# Mutations in a minibinder against a Chloroflexota retroviral aspartyl protease

The target was a retroviral aspartyl protease from a Chloroflexota bacterium.

Target sequence: MGTFRITVEIGDQNAQNFQEVVALVDTGATFTKVPRPVLEALEVPADRTYTALLADGRRVPRELGWATIRLEGQQFPTPVAFGEEEEPTLLGAMALEHALLAVDPHGQRLMPVDALEMTNFDEKDLRLSLAETARRPL

Starting binder sequence: VDKLFRKIMEYYLKMAPKLDLKEAKEQEKYFLRFIFSFARFLKRHLGLGEDDEDYEEFVEEAVEFYRRFRRIRRKKERQQ

All structures and effects described here were computed by a prediction model, not measured.

## Helix 2 and its neighbors

Trial 1 changed binder tyrosine 30 to glutamate and phenylalanine 38 to tyrosine. With both in place, the binder was predicted to outbind the starting design. Tyr30 had touched target Gln74, Phe76 and His98, whereas Glu30 kept only His98, hydrogen bonding to it. Phe38 had grazed target Met94, while Tyr38, with its added hydroxyl, hydrogen bonded to target Arg48. Either polar pairing may have helped, and this variant became the current lead.

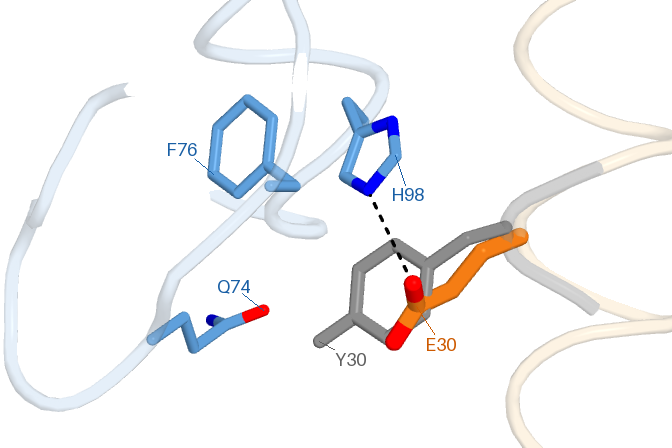
Binder tyrosine 30 to glutamate beside target Gln74, Phe76 and His98, with the old side chain gray, the new one orange and target residues blue. Each close-up shows one of several predicted models, with close polar atoms joined by dashes; the discussion ignores those that don't recur across predictions.

Trial 2 changed binder glutamate 50 to tyrosine and phenylalanine 58 to histidine. The predicted effect on affinity was detrimental relative to the current lead. Loop residue Glu50 had formed a salt bridge with target Arg135, which uncharged tyrosine could not replace. In helix 3, Phe58 had rested against target Leu130. Neither new residue held a lasting contact, and the pair was dropped.

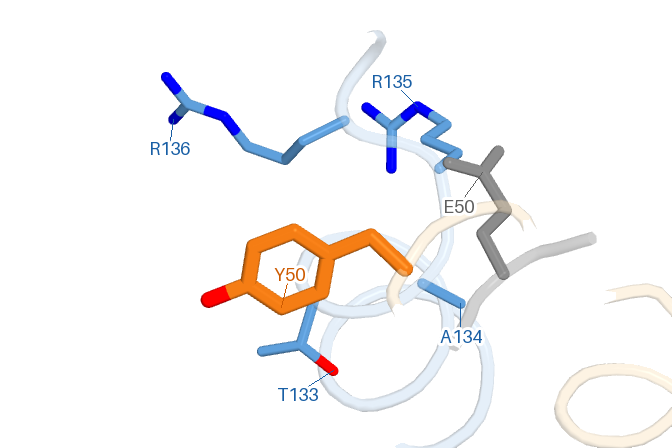
Binder glutamate 50 to tyrosine, with target Ala134, Arg135 and Arg136.

Trial 3 changed binder lysine 43 to histidine, which was computed to stabilize the complex. Lys43, in helix 2, had hydrogen bonded to the backbone of target Thr133, Ala134 and Arg136 and touched Leu138. His43 only lay against Ala134, which binder Glu50 now also reached. These contacts did not readily explain the gain, though removing a positive charge near target arginines may have helped. His43 joined the current lead.

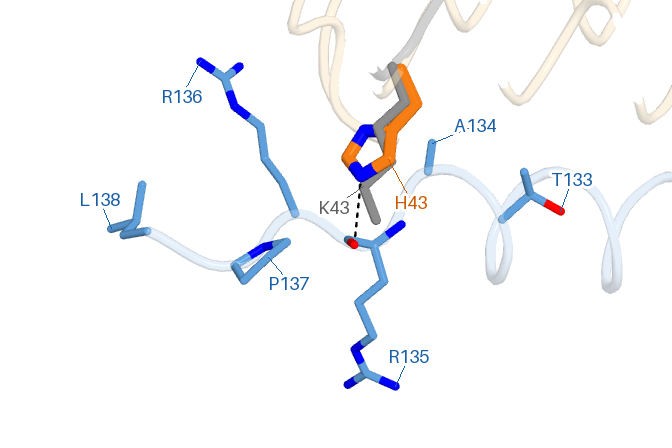
Binder lysine 43 to histidine, with target Thr133 through Leu138.

## Helices 3 and 1

Trial 4 changed binder phenylalanine 58 to leucine, tyrosine 66 to tryptophan and arginine 67 to glutamine. Predicted binding resembled that of the current lead. Leu58 lost touch with target Leu130, suggesting that this contact was dispensable. Trp66 kept the tyrosine's hydrogen bond to the target Phe121 backbone and most of its packing. Gln67 still met target Glu123, without placing a positive charge near target Arg127. None was retained.

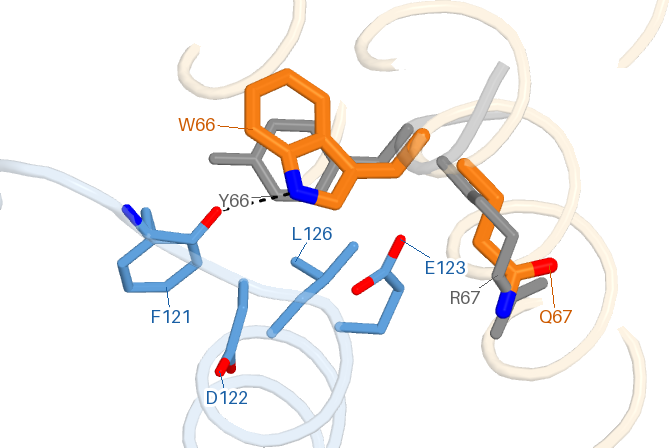
Binder tyrosine 66 to tryptophan and arginine 67 to glutamine, with target Phe121, Asp122, Glu123 and Leu126.

Trial 5 changed binder lysine 14 to leucine, which essentially left modelled binding as it was. Lys14, in helix 1, had only brushed target Asn14, so little was lost when leucine made no persistent contact. The lysine stayed.

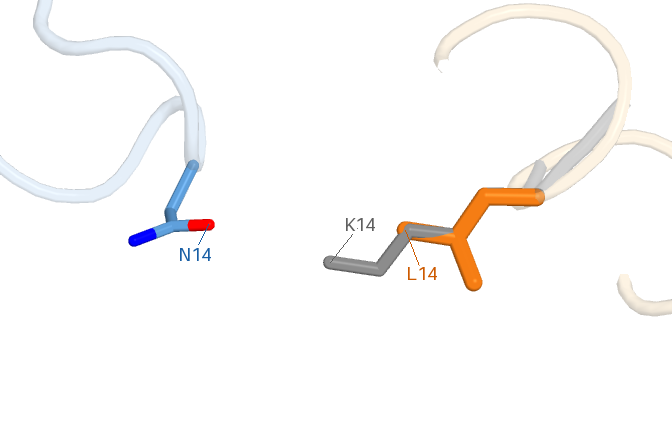
Binder lysine 14 to leucine, with target Asn14.

Trial 6 changed the same binder lysine 14 to arginine. Introducing it left predicted affinity about the same, although Arg14 hydrogen bonded to the backbone of target Gln13. The position appeared peripheral, and arginine was not adopted.

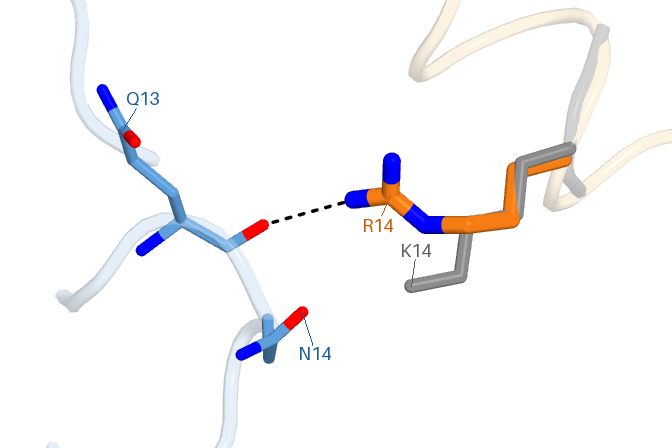
Binder lysine 14 to arginine, with target Gln13 and Asn14.

Trial 7 changed binder tyrosine 66 to asparagine. With this mutation, the binder was expected to match the current lead. Asn66 preserved the hydrogen bond to the target Phe121 backbone and the contact with Leu126, but gave up the ring's packing against Phe121, Asp122 and Glu123. A large aromatic seemed unnecessary here, though Tyr66 remained.

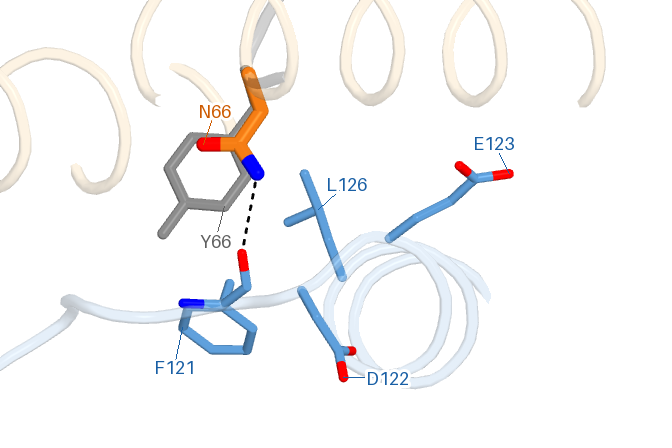
Binder tyrosine 66 to asparagine, with target Phe121, Asp122, Glu123 and Leu126.

Trial 8 changed binder phenylalanine 58 to histidine and arginine 67 to tyrosine. The computed effect on affinity was unfavorable, and both were discarded. Tyr67 stayed against target Glu123 and added a hydrogen bond to its backbone, while His58 again lacked the contact with target Leu130. Leucine had lost that contact without a predicted penalty, so histidine's polarity might have disturbed the binder's own packing. However, His58 was never tested alone.

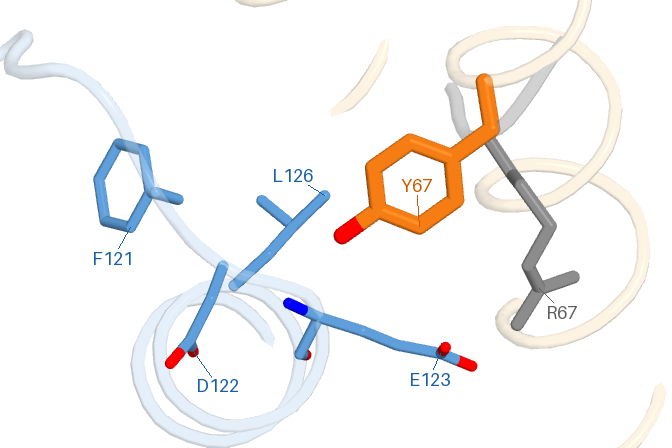
Binder arginine 67 to tyrosine, with target Phe121, Asp122, Glu123 and Leu126.

## The end of helix 2 and other sites

Trial 9 changed binder methionine 9 to serine, glutamine 27 to leucine and histidine 45 to aspartate. Together they were predicted to stabilize the complex. Positions 9 and 27 had no stable target contact before or after. His45 had only skimmed target Thr30, whereas Asp45, a good acceptor, hydrogen bonded to it. That bond was a plausible contributor, but indirect effects of the other mutations could not be excluded. All three entered the current lead.

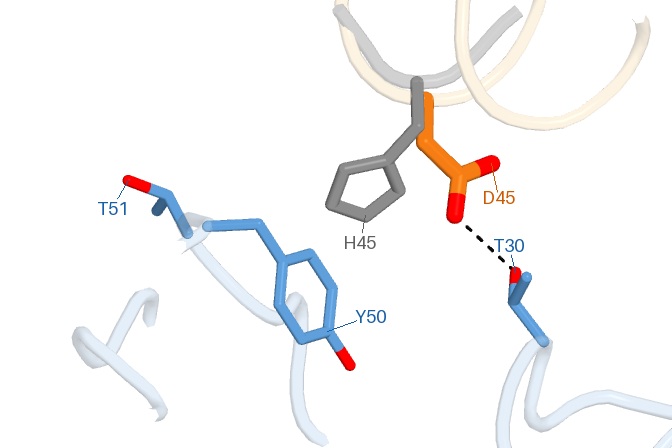
Binder histidine 45 to aspartate, with target Thr30, Tyr50 and Thr51.

Trial 10 changed binder lysine 3 to glutamate, arginine 40 to methionine and leucine 48 to methionine. Modelled binding was similar to that of the current lead. Glu3 had less contact than lysine with target Asp47, as might be expected of like charges. Met40 traded a salt bridge with target Glu97 for contact with Thr133, and position 48 remained marginal to target Ala134. The set was not kept.

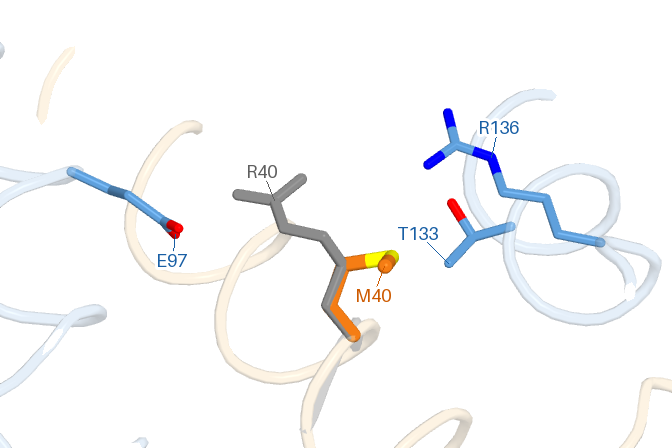
Binder arginine 40 to methionine, with target Glu97, Thr133 and Arg136.

## The target's strands and the region around Leu126

Trial 11 changed binder isoleucine 8 to valine, which did little to predicted binding. Ile8, in helix 1, had covered target Trp66, Pro77 and Pro79. The shorter valine missed Pro79 but still offered a branched, nonpolar group to the rest of this patch. Ile8 was kept.

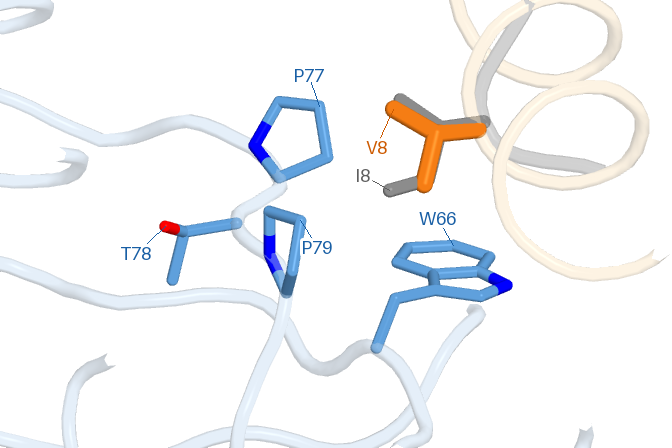
Binder isoleucine 8 to valine, with target Trp66, Pro77 and Pro79.

Trial 12 changed binder arginine 70 to lysine. This substitution in helix 3 left computed affinity essentially unchanged. Lys70 shifted its packing from target Asp122 to Glu123 and conserved the salt bridge with Glu123. It was not carried forward.

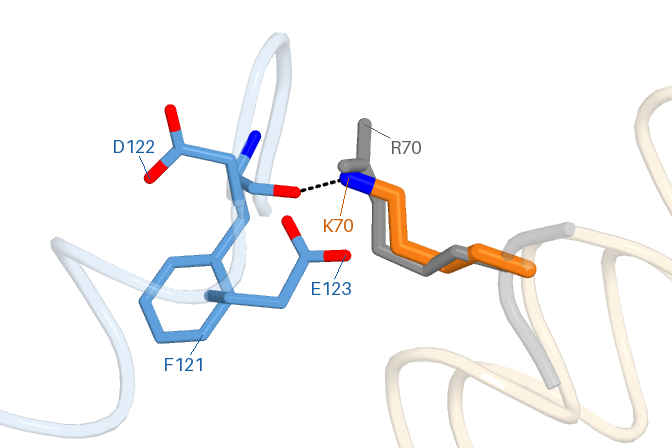
Binder arginine 70 to lysine, with target Phe121, Asp122 and Glu123.

Trial 13 changed binder phenylalanine 36 to leucine and arginine 70 to lysine. With both in place, the binder appeared in the prediction to equal the current lead. Phe36 had nestled among target Phe121, Leu126, Ser129 and Leu130, while the smaller leucine reached these weakly or not at all. Lys70 now hydrogen bonded to the target Phe121 backbone instead of pairing with Glu123. A new contact between binder Leu32 and target Met118 may have compensated. Neither mutation was adopted.

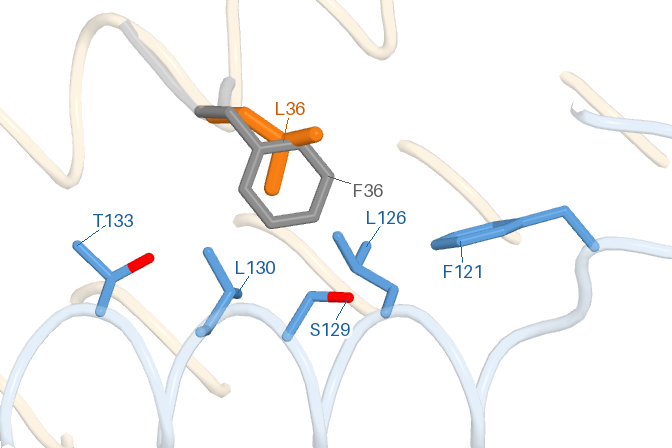
Binder phenylalanine 36 to leucine, with target Phe121, Leu126, Ser129 and Leu130.

## The faces of helices 1 and 2

Trial 14 changed binder arginine 33 to lysine, isoleucine 35 to phenylalanine and leucine 42 to arginine. The predicted effect on affinity was strongly detrimental. Lys33 kept the hydrogen bond to the target His98 backbone but lost Leu100. Phe35 touched target Leu126 but no longer Leu130, and Arg42 lost leucine's faint contact with target Arg48. Extra bulk at position 35 or charge repulsion at 42 might have been responsible. All three were rejected.

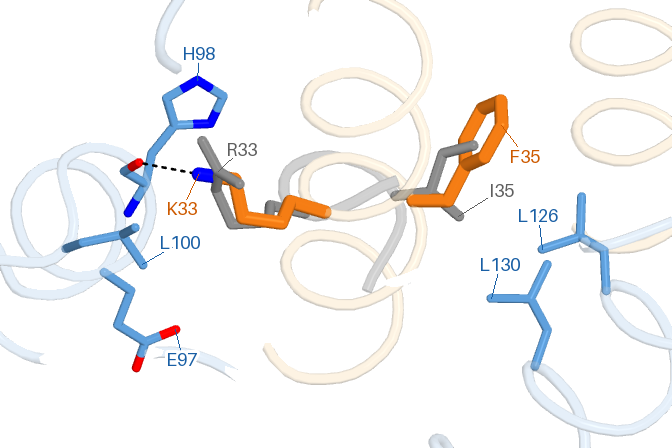
Binder arginine 33 to lysine and isoleucine 35 to phenylalanine, with target His98, Leu100, Leu126 and Leu130.

Trial 15 changed binder isoleucine 8 to arginine and alanine 39 to leucine. The pair was computed to destabilize the complex greatly and was dropped. Arg8 hydrogen bonded to the target Pro77 backbone but left Trp66 and Pro79. Leu39 pressed against target Leu130 and Thr133, which alanine had only grazed, while binder Arg33 lost its bond to target His98. A charge on the nonpolar patch, or crowding at position 39, could have unseated the helices.

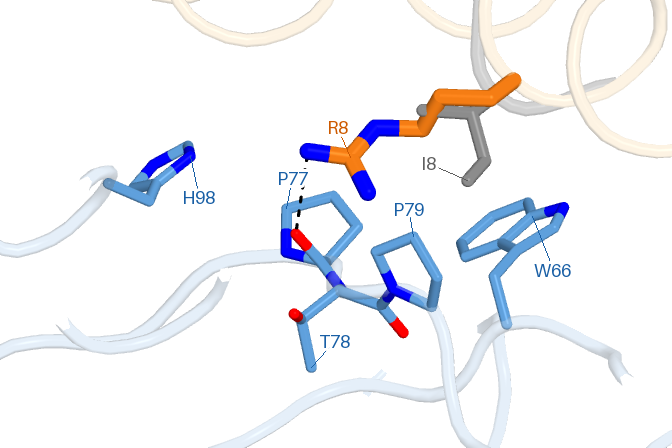
Binder isoleucine 8 to arginine, with target Trp66, Pro77, Pro79 and His98.

## Helices 2 and 3

Trial 16 changed binder phenylalanine 36 to histidine, phenylalanine 41 to tyrosine and tyrosine 55 to asparagine. Predicted binding was close to that of the current lead. His36 exchanged broad nonpolar packing for a hydrogen bond to target Ser129. Tyr41 stayed against target Thr30 and Phe31 and hydrogen bonded to Arg48. Asn55 lost the tyrosine's packing and backbone hydrogen bond at target Leu130. The new bonds may have offset the losses, and the current lead stood.

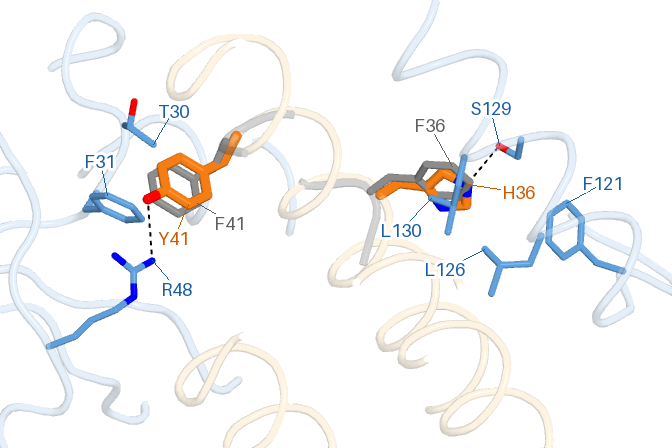
Binder phenylalanine 41 to tyrosine and phenylalanine 36 to histidine, with target Thr30, Phe31, Arg48 and Ser129.

Trial 17 changed binder serine 37 to histidine, valine 59 to arginine and glutamate 60 to tryptophan. In effect, these left modelled binding where it was. His37 lost serine's hydrogen bond to target Glu97 but lay against Met94, Glu97 and His98. Arg59 still touched target Leu130 and bonded to the backbone of Arg127, despite their like charges, while Trp60 forfeited the salt bridge to Arg127. Gains and losses may have cancelled, and none was kept.

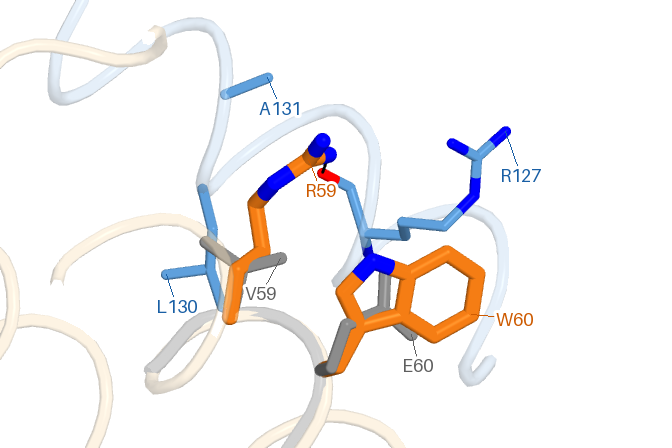
Binder valine 59 to arginine and glutamate 60 to tryptophan, with target Arg127, Leu130 and Ala131.

Trial 18 again changed binder tyrosine 66 to asparagine, now in the updated lead. Introducing it left expected affinity about the same. This time Asn66 touched only target Leu126, so even the hydrogen bond to the target Phe121 backbone seemed dispensable. Tyr66 was retained.

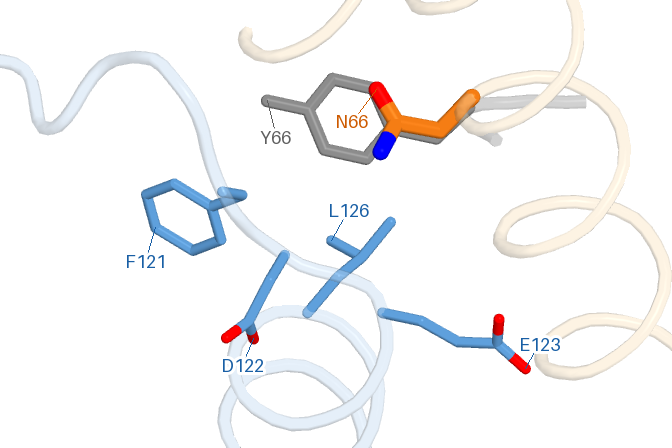
Binder tyrosine 66 to asparagine, with target Phe121, Asp122, Glu123 and Leu126.

## The complete interface

The best design came from trial 9 and carried Ser9, Leu27, Glu30, Tyr38, His43 and Asp45. It was predicted to bind far better than the starting design, and its interface was modelled with confidence.

Final binder sequence: VDKLFRKISEYYLKMAPKLDLKEAKELEKEFLRFIFSYARFLHRDLGLGEDDEDYEEFVEEAVEFYRRFRRIRRKKERQQ

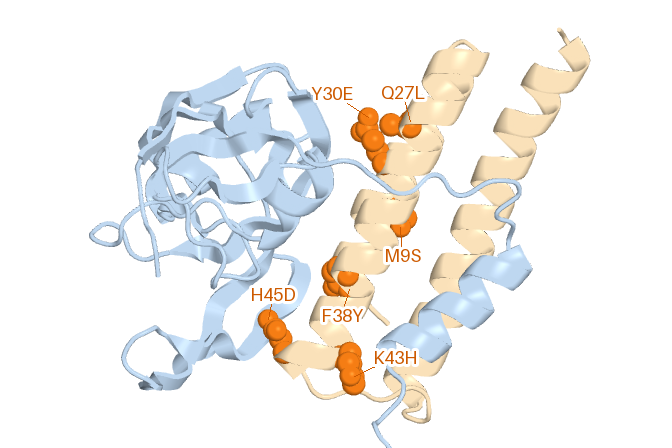
The final complex, with the target pale blue, the binder pale orange and side chains that differ from the start as orange spheres.

The predictions favored nonpolar side chains on the target's nonpolar patches: isoleucine or valine at binder position 8 against target Trp66 and Pro77, and Ile35 against target Leu126 and Leu130. Binder Leu4 and Phe34, never varied, also lay on the strand patch, and an aromatic ring at position 41 met target Thr30 and Phe31.

Around these patches, the predictions favored histidine over lysine at binder position 43, the only gain traced to a single mutation. They also favored the combinations that paired binder Glu30, Tyr38 and Asp45 with target His98, Arg48 and Thr30, respectively. Binder positions 14, 36, 66 and 70 tolerated the substitutions tried, showing that extensive contact did not make a residue essential.

The predictions most disfavored the combinations that added charge and bulk to the binder: Arg8 with Leu39, and Phe35 and Arg42 with Lys33. They also argued against His58, with either Tyr50 or Tyr67. Because none of these was tested alone, the warnings applied to the combinations.